User: The target is a DUF559 domain-containing protein.

Target sequence: MRLDATDAEAIVWSHIRNRLLNGFKFRRQVPIGPYIADFVCQERKLVVELDGFQHAESSHDLVRDQYLNTLGYRVLRFWNQDVYSSLHDVLRHLVEVLEGRA

Starting antibody Fv, numbered sequentially along each chain: VH: EVQLVQSGAEVKKPGASVKVSCKASGYTFTDYFMHWVRQAPGQGLEWIGYIDPRYGSTTYRRKFQGRVTMTADTSTSTVYMELSSLRSEDTAVYYCAREDDDDDHSDYWGQGTLVTVSS VL: DVQVTQSPSSLSASVGDRVTITCRSSQSSSELLISNLVSWYLHKPGKAPQLLIYEASTRASGVPDRFSGSGSGTDFTLTISSLQPEDFATYYCQQIYSGSYTFGQGTKVEIK

Folding the sequences together gives this model.
């Protein structure tokens, strides 16, 4: 049985895997406590999450982010739609965060 | 040890399709992208595309979009590349190649599969 | 689309010679996407290609130290400091840019 990722997750991973984004190492689908993070760059303590519109007002995101923050992670979220329509801007912002400019 | 073993040589007529297999062993199949690269006689290497075998997602070089399909079967650790509407210029040796490990940067290539397209 | 041009297309050399091959990319650099990775491959007839250099300058596992890579931006160089009999082959640079992979046209290194 083949596992399907969301299109947005597959797109982002194809650009950040294998140190392709300015040499930073990412892992995908990383367990952290009770949660599974979409992508993690451990050397920058950065969690990257991709969200659909229905997640915009979820109180679960606040609780999840606070938990990750207590472990020293910064959480950076992008809308799936921005990945589809504005990938260059998503990757640019991600690099700015990784390099300490945002 | 990592091995990539490809299916045997094929002879096809123009307009047909070919499906080349690449069976992987010696590593966790779903952890690495698989690339396909070809070399026509007297020509250089040409990248065709890759597949993420965990999710089946693919990226193809634009000139092959619409003619190439890559699939992965995790139960057999095998990747397939199918090229349709074959032309004589598709005559080439086709290689699968596992993407290098981002920690030790060792890559691995299959032995190559000759596809000949002739009338 | 990125174009990658190698120079020279071929050369003749003797064992012991220093050999230099250059690779030029047509892409205009973007700071966001400057993780343009250049790799060098060796290819002999009847054998699979072999990775020599990745990230412009780092030797792959098991590659002898006579192979070195350098360069940045749009211009990259592979140098073989002292050519050995096993080094007569065709060499390819490959650029990775924004998820796309492009080989140069190749440089054939022949025995003089």
């Amino acid at each position: 049985m083949r596992l399907d990722a969301t299109d947005a997750e597959a797109i982002v991973w194809s650009h950040i895997r294998n140190r392709l984004l300015n040499g930073f190492k990412f892992r995908r689908q990383v367990p952290i406590g009770p949660y599974i993070a979409d992508f993690v760059c451990q050397e920058r303590k950065l969690v990257v999450e991709l969200d659909g519109f229905q997640h915009a007002e979820s109180s679960h995101d606040l609780v999840r982010d606070q938990y990750l923050n207590t472990l020293g992670y910064r959480v950076l979220r992008f809308w799936n739609q921005d990945v589809y329509s504005s990938l260059h801007d998503v990757l640019r912002h991600l690099v700015e965060v990784l390099e300490g400019r945002a | 040890e990592v091995q990539l073993v490809q299916s045997g040589a094929e002879v096809k007529k123009p307009g047909a399709s070919v499906k080349v297999s690449c069976k992987a062993s010696g590593y966790t199949f779903t952890d690495y992208f698989m690339h396909w690269v070809r070399q026509a006689p007297g020509q250089g290497l040409e990248w065709i595309g890759y597949i993420d075998p965990r999710y089946g997602s693919t990226t193809y070089r634009r000139k092959f979009q619409g003619r190439v399909t890559m699939t992965a079967d995790t139960s057999t650790s095998t990747v397939y590349m199918e090229l349709s509407s074959l032309r004589s210029e598709d005559t080439a040796v086709y290689y699968c190649a596992r993407e290098d490990d981002d920690d030790d940067h060792s890559d691995y290539w299959g032995q190559g599969t000759l596809v000949t397209v002739s009338s | 689309d990125v174009q990658v041009t190698q120079s020279p297309s071929s050369l003749s050399a003797s064992v012991g010679d220093r050999v230099t091959i250059t690779c030029r990319s047509s892409q205009s650099s973007s700071e966001l996407l400057i993780s343009n990775l250049v790799s060098w491959y060796l290819h002999k007839p009847g054998k699979a290609p072999q990775l020599l250099i990745y990230e412009a300058s780092t030797r792959a596992s098991g590659v002898p130290d006579r192979f070195s890579g350098s360069g940045s931006g749009t211009d990259f160089t592979l140098t073989i400091s002292s050519l050995q009999p096993e080094d007569f082959a065709t060499y390819y640079c490959q650029q990775i840019y924004s998820g796309s992979y492009t080989f140069g046209q190749g440089t054939k290194v022949e025995i003089k």

All structures and binding effects here are predictions, not experimental findings.

Do VH F33D and R54I with VL E31T and L37I disrupt association with the target?

Expert: Yes, predicted association is severely disrupted. VH F33 lies against target W13, S14 and R17, and VH R54 against target R28, but the variant has no reliable pose. Swapping an aromatic ring for a charge may be costly, though that edit is not isolated.

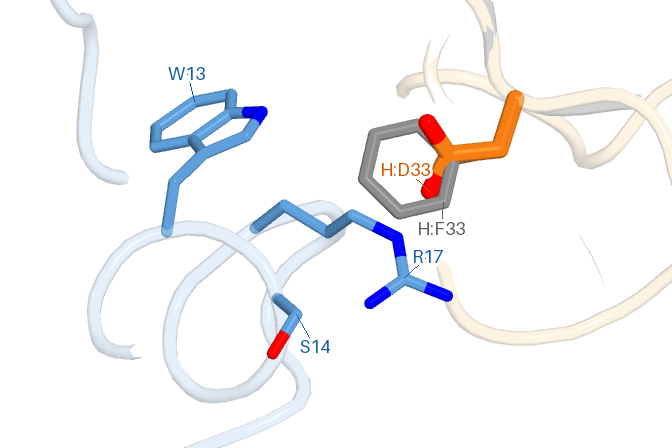
VH F33D is shown by target W13, S14 and R17, with the old side chain gray, the new orange and target residues blue. These views use one predicted model apiece and draw its polar contacts as dashes; the text goes by what most predictions agree on, which may be fewer bonds.

User: Will VH Y50D, Y55I and D100T let the binder engage more strongly?

Expert: No, far less strongly in the prediction. The original residues meet target R17, A5/R28 and N18, respectively. Without these rings and the aspartate's hydrogen bond, the binder cannot be placed confidently. The start remains the working design.

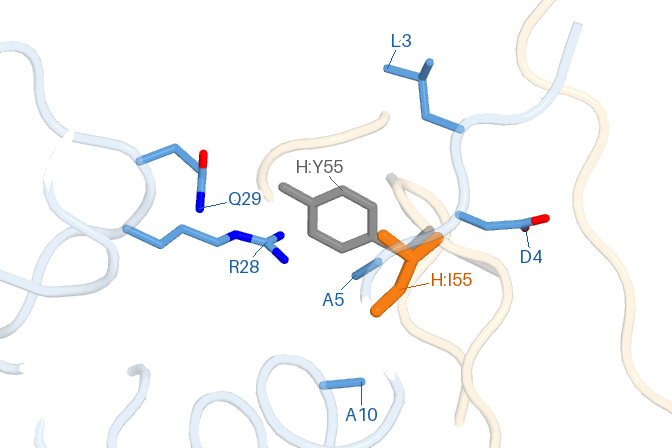
VH Y55I is overlaid on the earlier pose near target A5, A10 and R28.

User: Do VH D52F with VL S30N and E31D make the association less stable?

Expert: No, it is predicted to become more stable, so this becomes the working design. VH position 52 trades a salt bridge with target R28 for packing against target W13, while VH Y55 gains a hydrogen bond to R28. Neither VL position makes lasting contact, so aromatic packing is the likeliest explanation, though unproven.

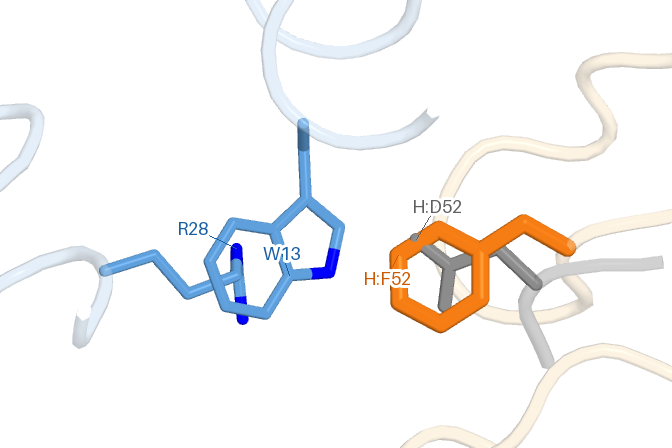
VH D52F is shown with target W13 and R28.

User: With VH F33Y and D101Y plus VL S35T and L37E, would binding suffer?

Expert: Yes, predicted binding suffers greatly. The binder adopts a different pose, where VH Y101 reaches target R28 and Q29, and VL E37 pairs with target R19. These gains apparently cannot replace the packing of VH F33 against target W13 and S14, and of VL L37 against target L20.

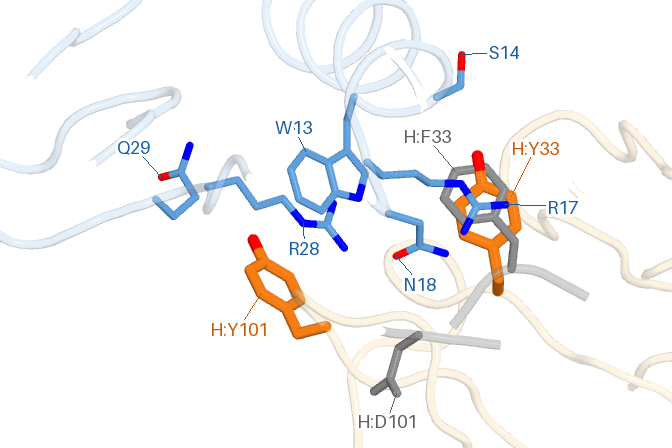
VH F33Y and D101Y appear with target W13, R17, R28 and Q29.

User: Would a variant with VH Y55A and VL L33I and Y101W be preferred over the working design?

Expert: No, the working design is predicted to bind better. VH A55 cannot make the tyrosine's hydrogen bonds to target E9 and R28, and VL W101 loses the one to target R17. The pose shifts, and VL position 33 leaves target H88 and L91.

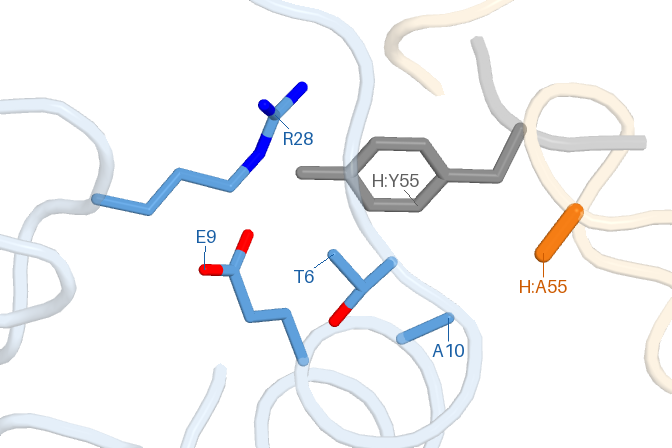
VH Y55A is shown with target T6, E9, A10 and R28.

User: I need a binder at least as good as the working design. Do VH F33Y, R54Y and S106T with VL Y101D clear that bar?

Expert: No, the variant is predicted to fall far short, with no dependable pose. Possible causes include adding a hydroxyl where VH F33 meets target W13, and removing the VL tyrosine that bonds to target R17.

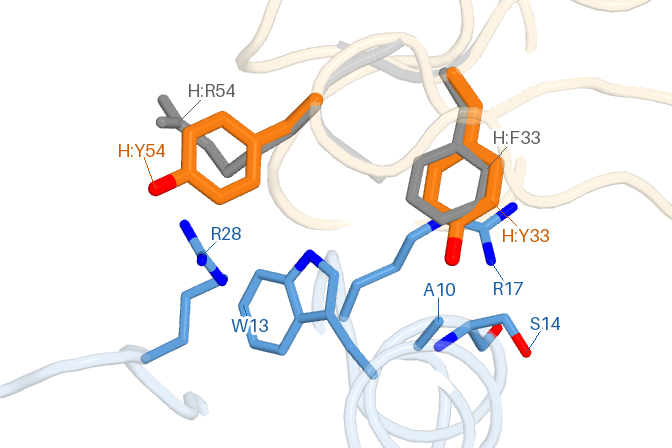
VH F33Y and R54Y are overlaid on the earlier pose near target W13, R17 and R28.

User: Do VH E99P, D100A and H105F with VL D31L disrupt association?

Expert: Yes, modelled association is badly disrupted, and no convincing pose emerges. In CDR-H3, VH E99 forms a salt bridge with target R17, and VH D100 hydrogen-bonds to target N18. Proline and alanine side chains can do neither.

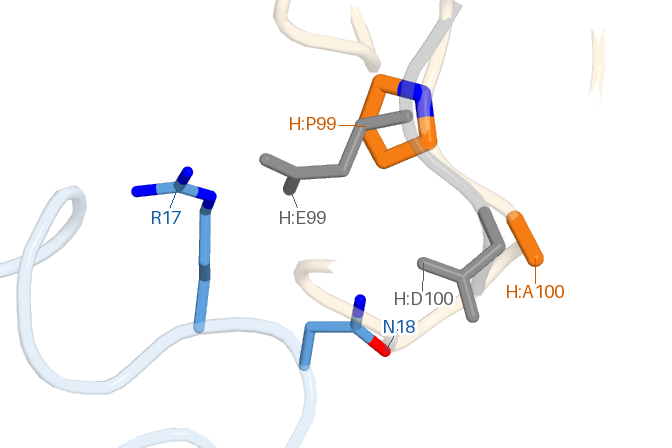
VH E99P and D100A are overlaid on the earlier pose by target R17 and N18.

User: Will VH E99S, D100A and H105F give stronger engagement?

Expert: No, predicted engagement is much weaker, again without a reliable pose. Proline alone therefore seems unlikely to explain the previous result. Both variants remove the acids facing target R17 and N18, although they also share VH H105F.

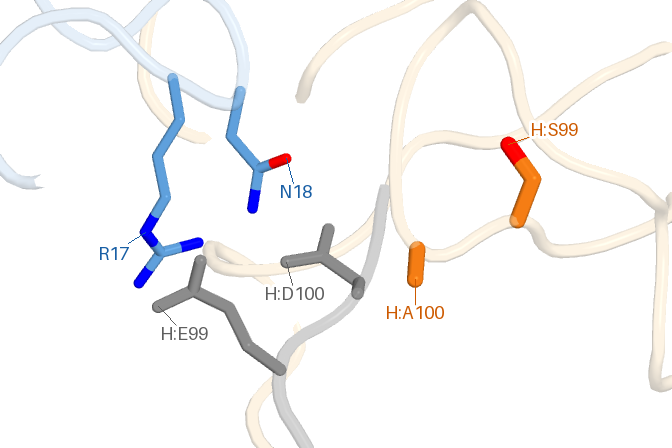
VH D100A and E99S appear with target R17 and N18.

User: Does VH D103T alone make the association less stable?

Expert: Yes, far less stable in the prediction, and the binder's placement becomes uncertain. VH D103 has no persistent target contact, so the contacts do not explain this.

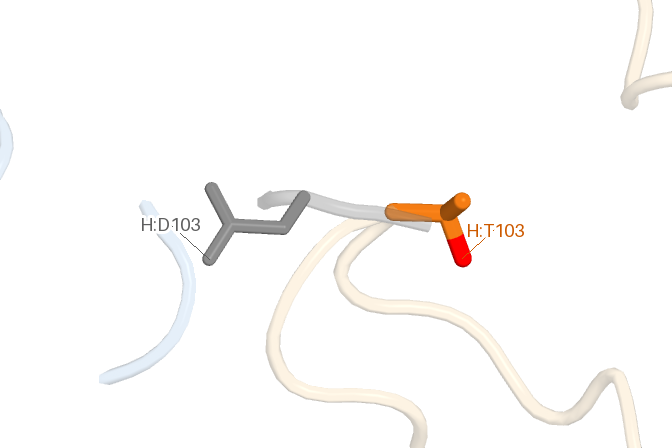
VH D103T is overlaid on the earlier pose, with no target residue close enough to draw.

User: If VH R54Y were made alone, would binding suffer?

Expert: No, predicted binding improves, and the edit joins the working design. The CDR-H2 arginine puts a positive charge beside target R28, whereas tyrosine packs against that residue. Replacing repulsion with packing plausibly outweighs the lost hydrogen bond from VH Y55 to R28.

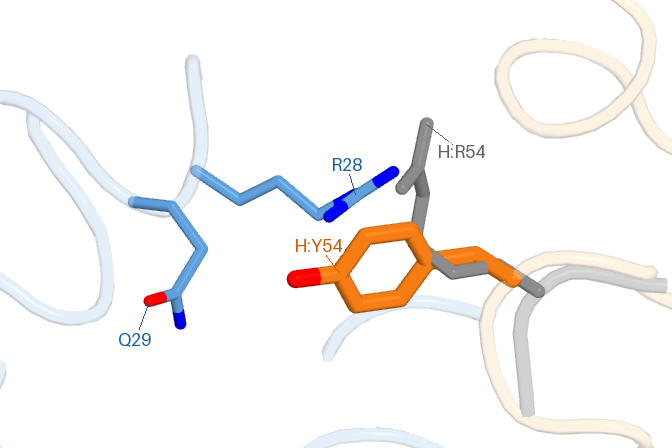
VH R54Y is shown with target R28 and Q29.

User: Would VH T30L and Y55W with VL L33R and S35G be preferred over the working design?

Expert: No, the working design is expected to bind better. VH L30 reaches target M1, and VH W55 packs broadly but loses the hydrogen bond to target E9. The VL edits give up packing against target H88, L91 and R92 and a bond to the target L20 backbone. Added bulk apparently does not compensate.

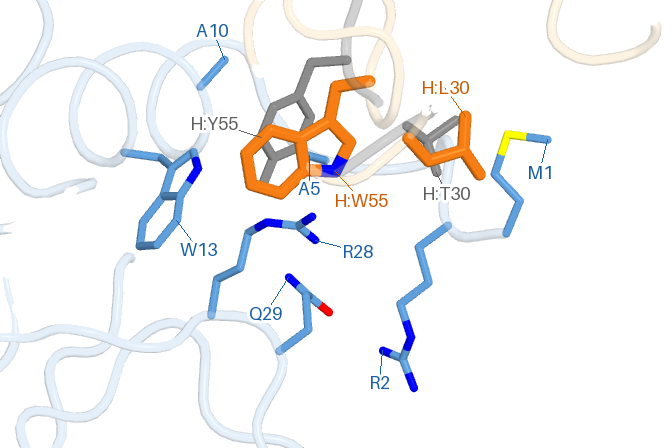
VH Y55W and T30L appear with target M1, A10, W13 and R28.

User: Do VH D103T and D104P with VL S98P and G99L at least match the working design?

Expert: Yes, the variant is predicted to surpass it, and all four edits carry forward. These positions previously make little or no contact. Now VH P104 rests against target N18 and L20, VL P98 against target H15 and L20, and VL L99 against H15. This nonpolar coverage probably drives the gain. VH D103T, very harmful alone, is accommodated here, suggesting that its effect depends on context.

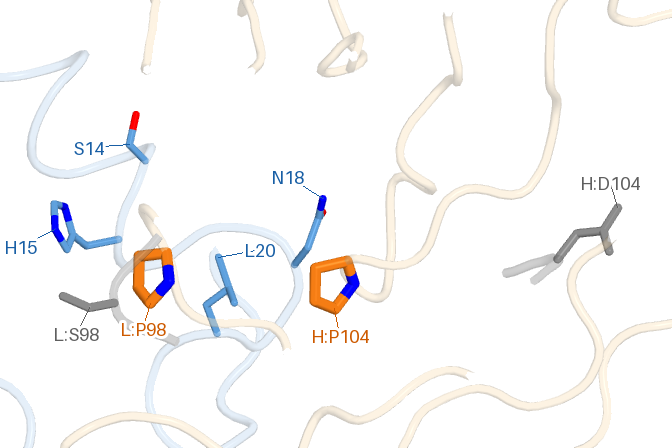
VL S98P and VH D104P appear by target H15, N18 and L20, with the old binder overlaid on the new pose.

User: Do VH Y54V, D102N and T103R disrupt association?

Expert: Yes, severely, according to the prediction. VH V54 only grazes target R28. VH N102 makes hydrogen bonds to target R19 and K25 in place of salt bridges, and VH R103 brings a like charge beside R19. Both packing and charge pairing appear poorer.

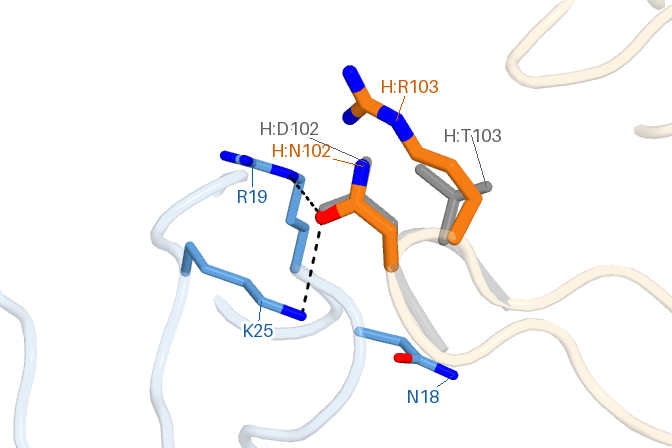
VH D102N and T103R are shown with target N18, R19 and K25.

User: Will VH D102G alone let the binder engage more strongly?

Expert: No, computed binding is far weaker. Glycine loses the salt bridges to target R19 and K25, which suggests that the acid matters, though a looser loop could also contribute.

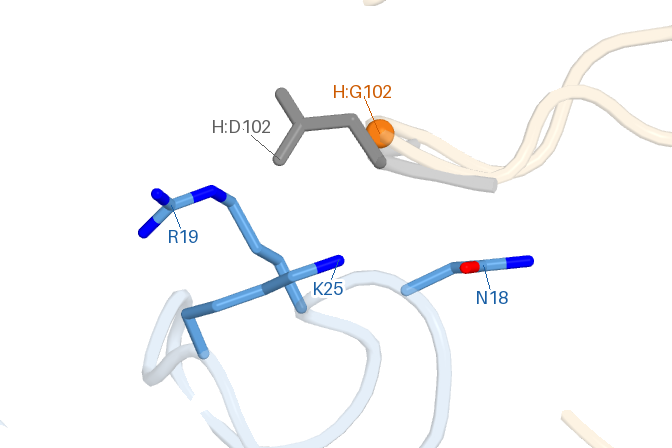
VH D102G is shown with target N18, R19 and K25.

User: Does VH D102E make the association less stable?

Expert: No, predicted stability is about the same. Glutamate keeps both salt bridges, so charge seems more important here than side-chain length. The working design retains VH D102.

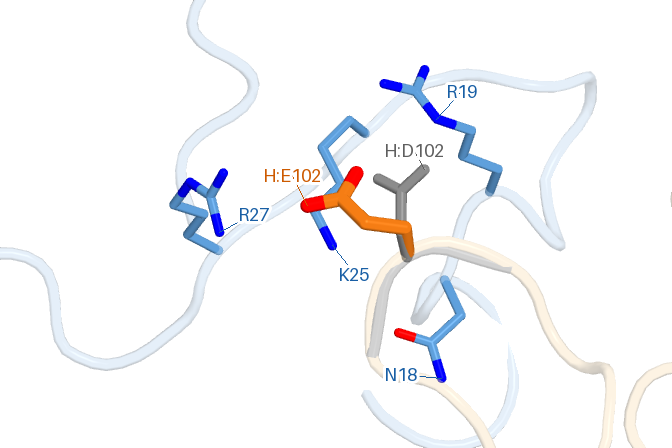
VH D102E appears with target N18, R19, K25 and R27.

User: With VH P104D and VL I34G, P98S and S100A, would binding suffer?

Expert: Yes, predicted binding suffers heavily, with no trustworthy pose. VH P104, VL I34 and VL P98 all lie against target L20. Polar replacements and a glycine would strip much of that leucine's nonpolar cover, a likely cause.

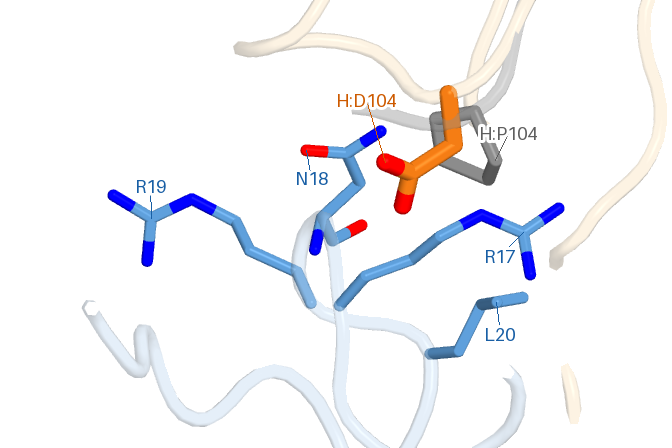
VH P104D is overlaid on the earlier pose near target N18, R19 and L20.

User: Would VH E99S alone be preferred over the working design?

Expert: No, the working design is predicted to bind far better. VH E99 makes a salt bridge to target R17 and a hydrogen bond to target N18. With short, neutral serine, no clear pose emerges, suggesting that this glutamate anchors the interface.

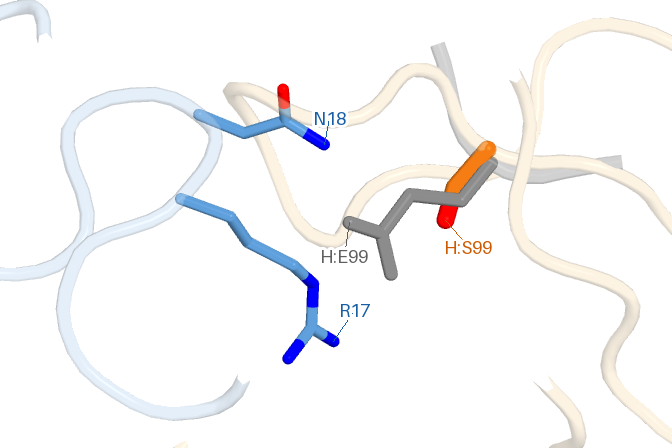
VH E99S is overlaid on the earlier pose by target R17 and N18.

User: Which design is best overall, and what does this target want?

Expert: The best carries VH D52F, R54Y, D103T and D104P with VL S30N, E31D, S98P and G99L. It is predicted to bind far better than the start, with a confidently modelled interface.

Final sequence: VH: EVQLVQSGAEVKKPGASVKVSCKASGYTFTDYFMHWVRQAPGQGLEWIGYIFPYYGSTTYRRKFQGRVTMTADTSTSTVYMELSSLRSEDTAVYYCAREDDDTPHSDYWGQGTLVTVSS VL: DVQVTQSPSSLSASVGDRVTITCRSSQSSNDLLISNLVSWYLHKPGKAPQLLIYEASTRASGVPDRFSGSGSGTDFTLTISSLQPEDFATYYCQQIYPLSYTFGQGTKVEIK

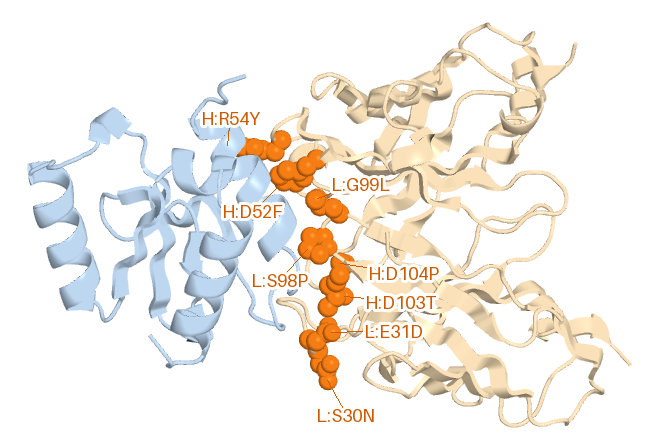
The final complex shows the target in pale blue, the binder in pale orange and side chains changed from the start as orange spheres.

The predictions favor acids facing the target's basic loop: glutamate at VH 99 for R17, and aspartate or glutamate at VH 102 for R19 and K25. They also favor tyrosine over arginine at VH 54, beside target R28. Single edits support each of these preferences.

On the less direct evidence of combined edits, they favor aromatic VH F33, F52 and Y55 around target W13, with hydrogen bonds from VH Y55 to target E9 and VL Y101 to target R17. Nonpolar VH P104 and VL I34, L37, P98 and L99 cover the patch formed by target H15 and L20.

They disfavor neutralizing the anchoring acids, placing positive charge beside target R19 or R28, and putting charged or very small residues around target L20.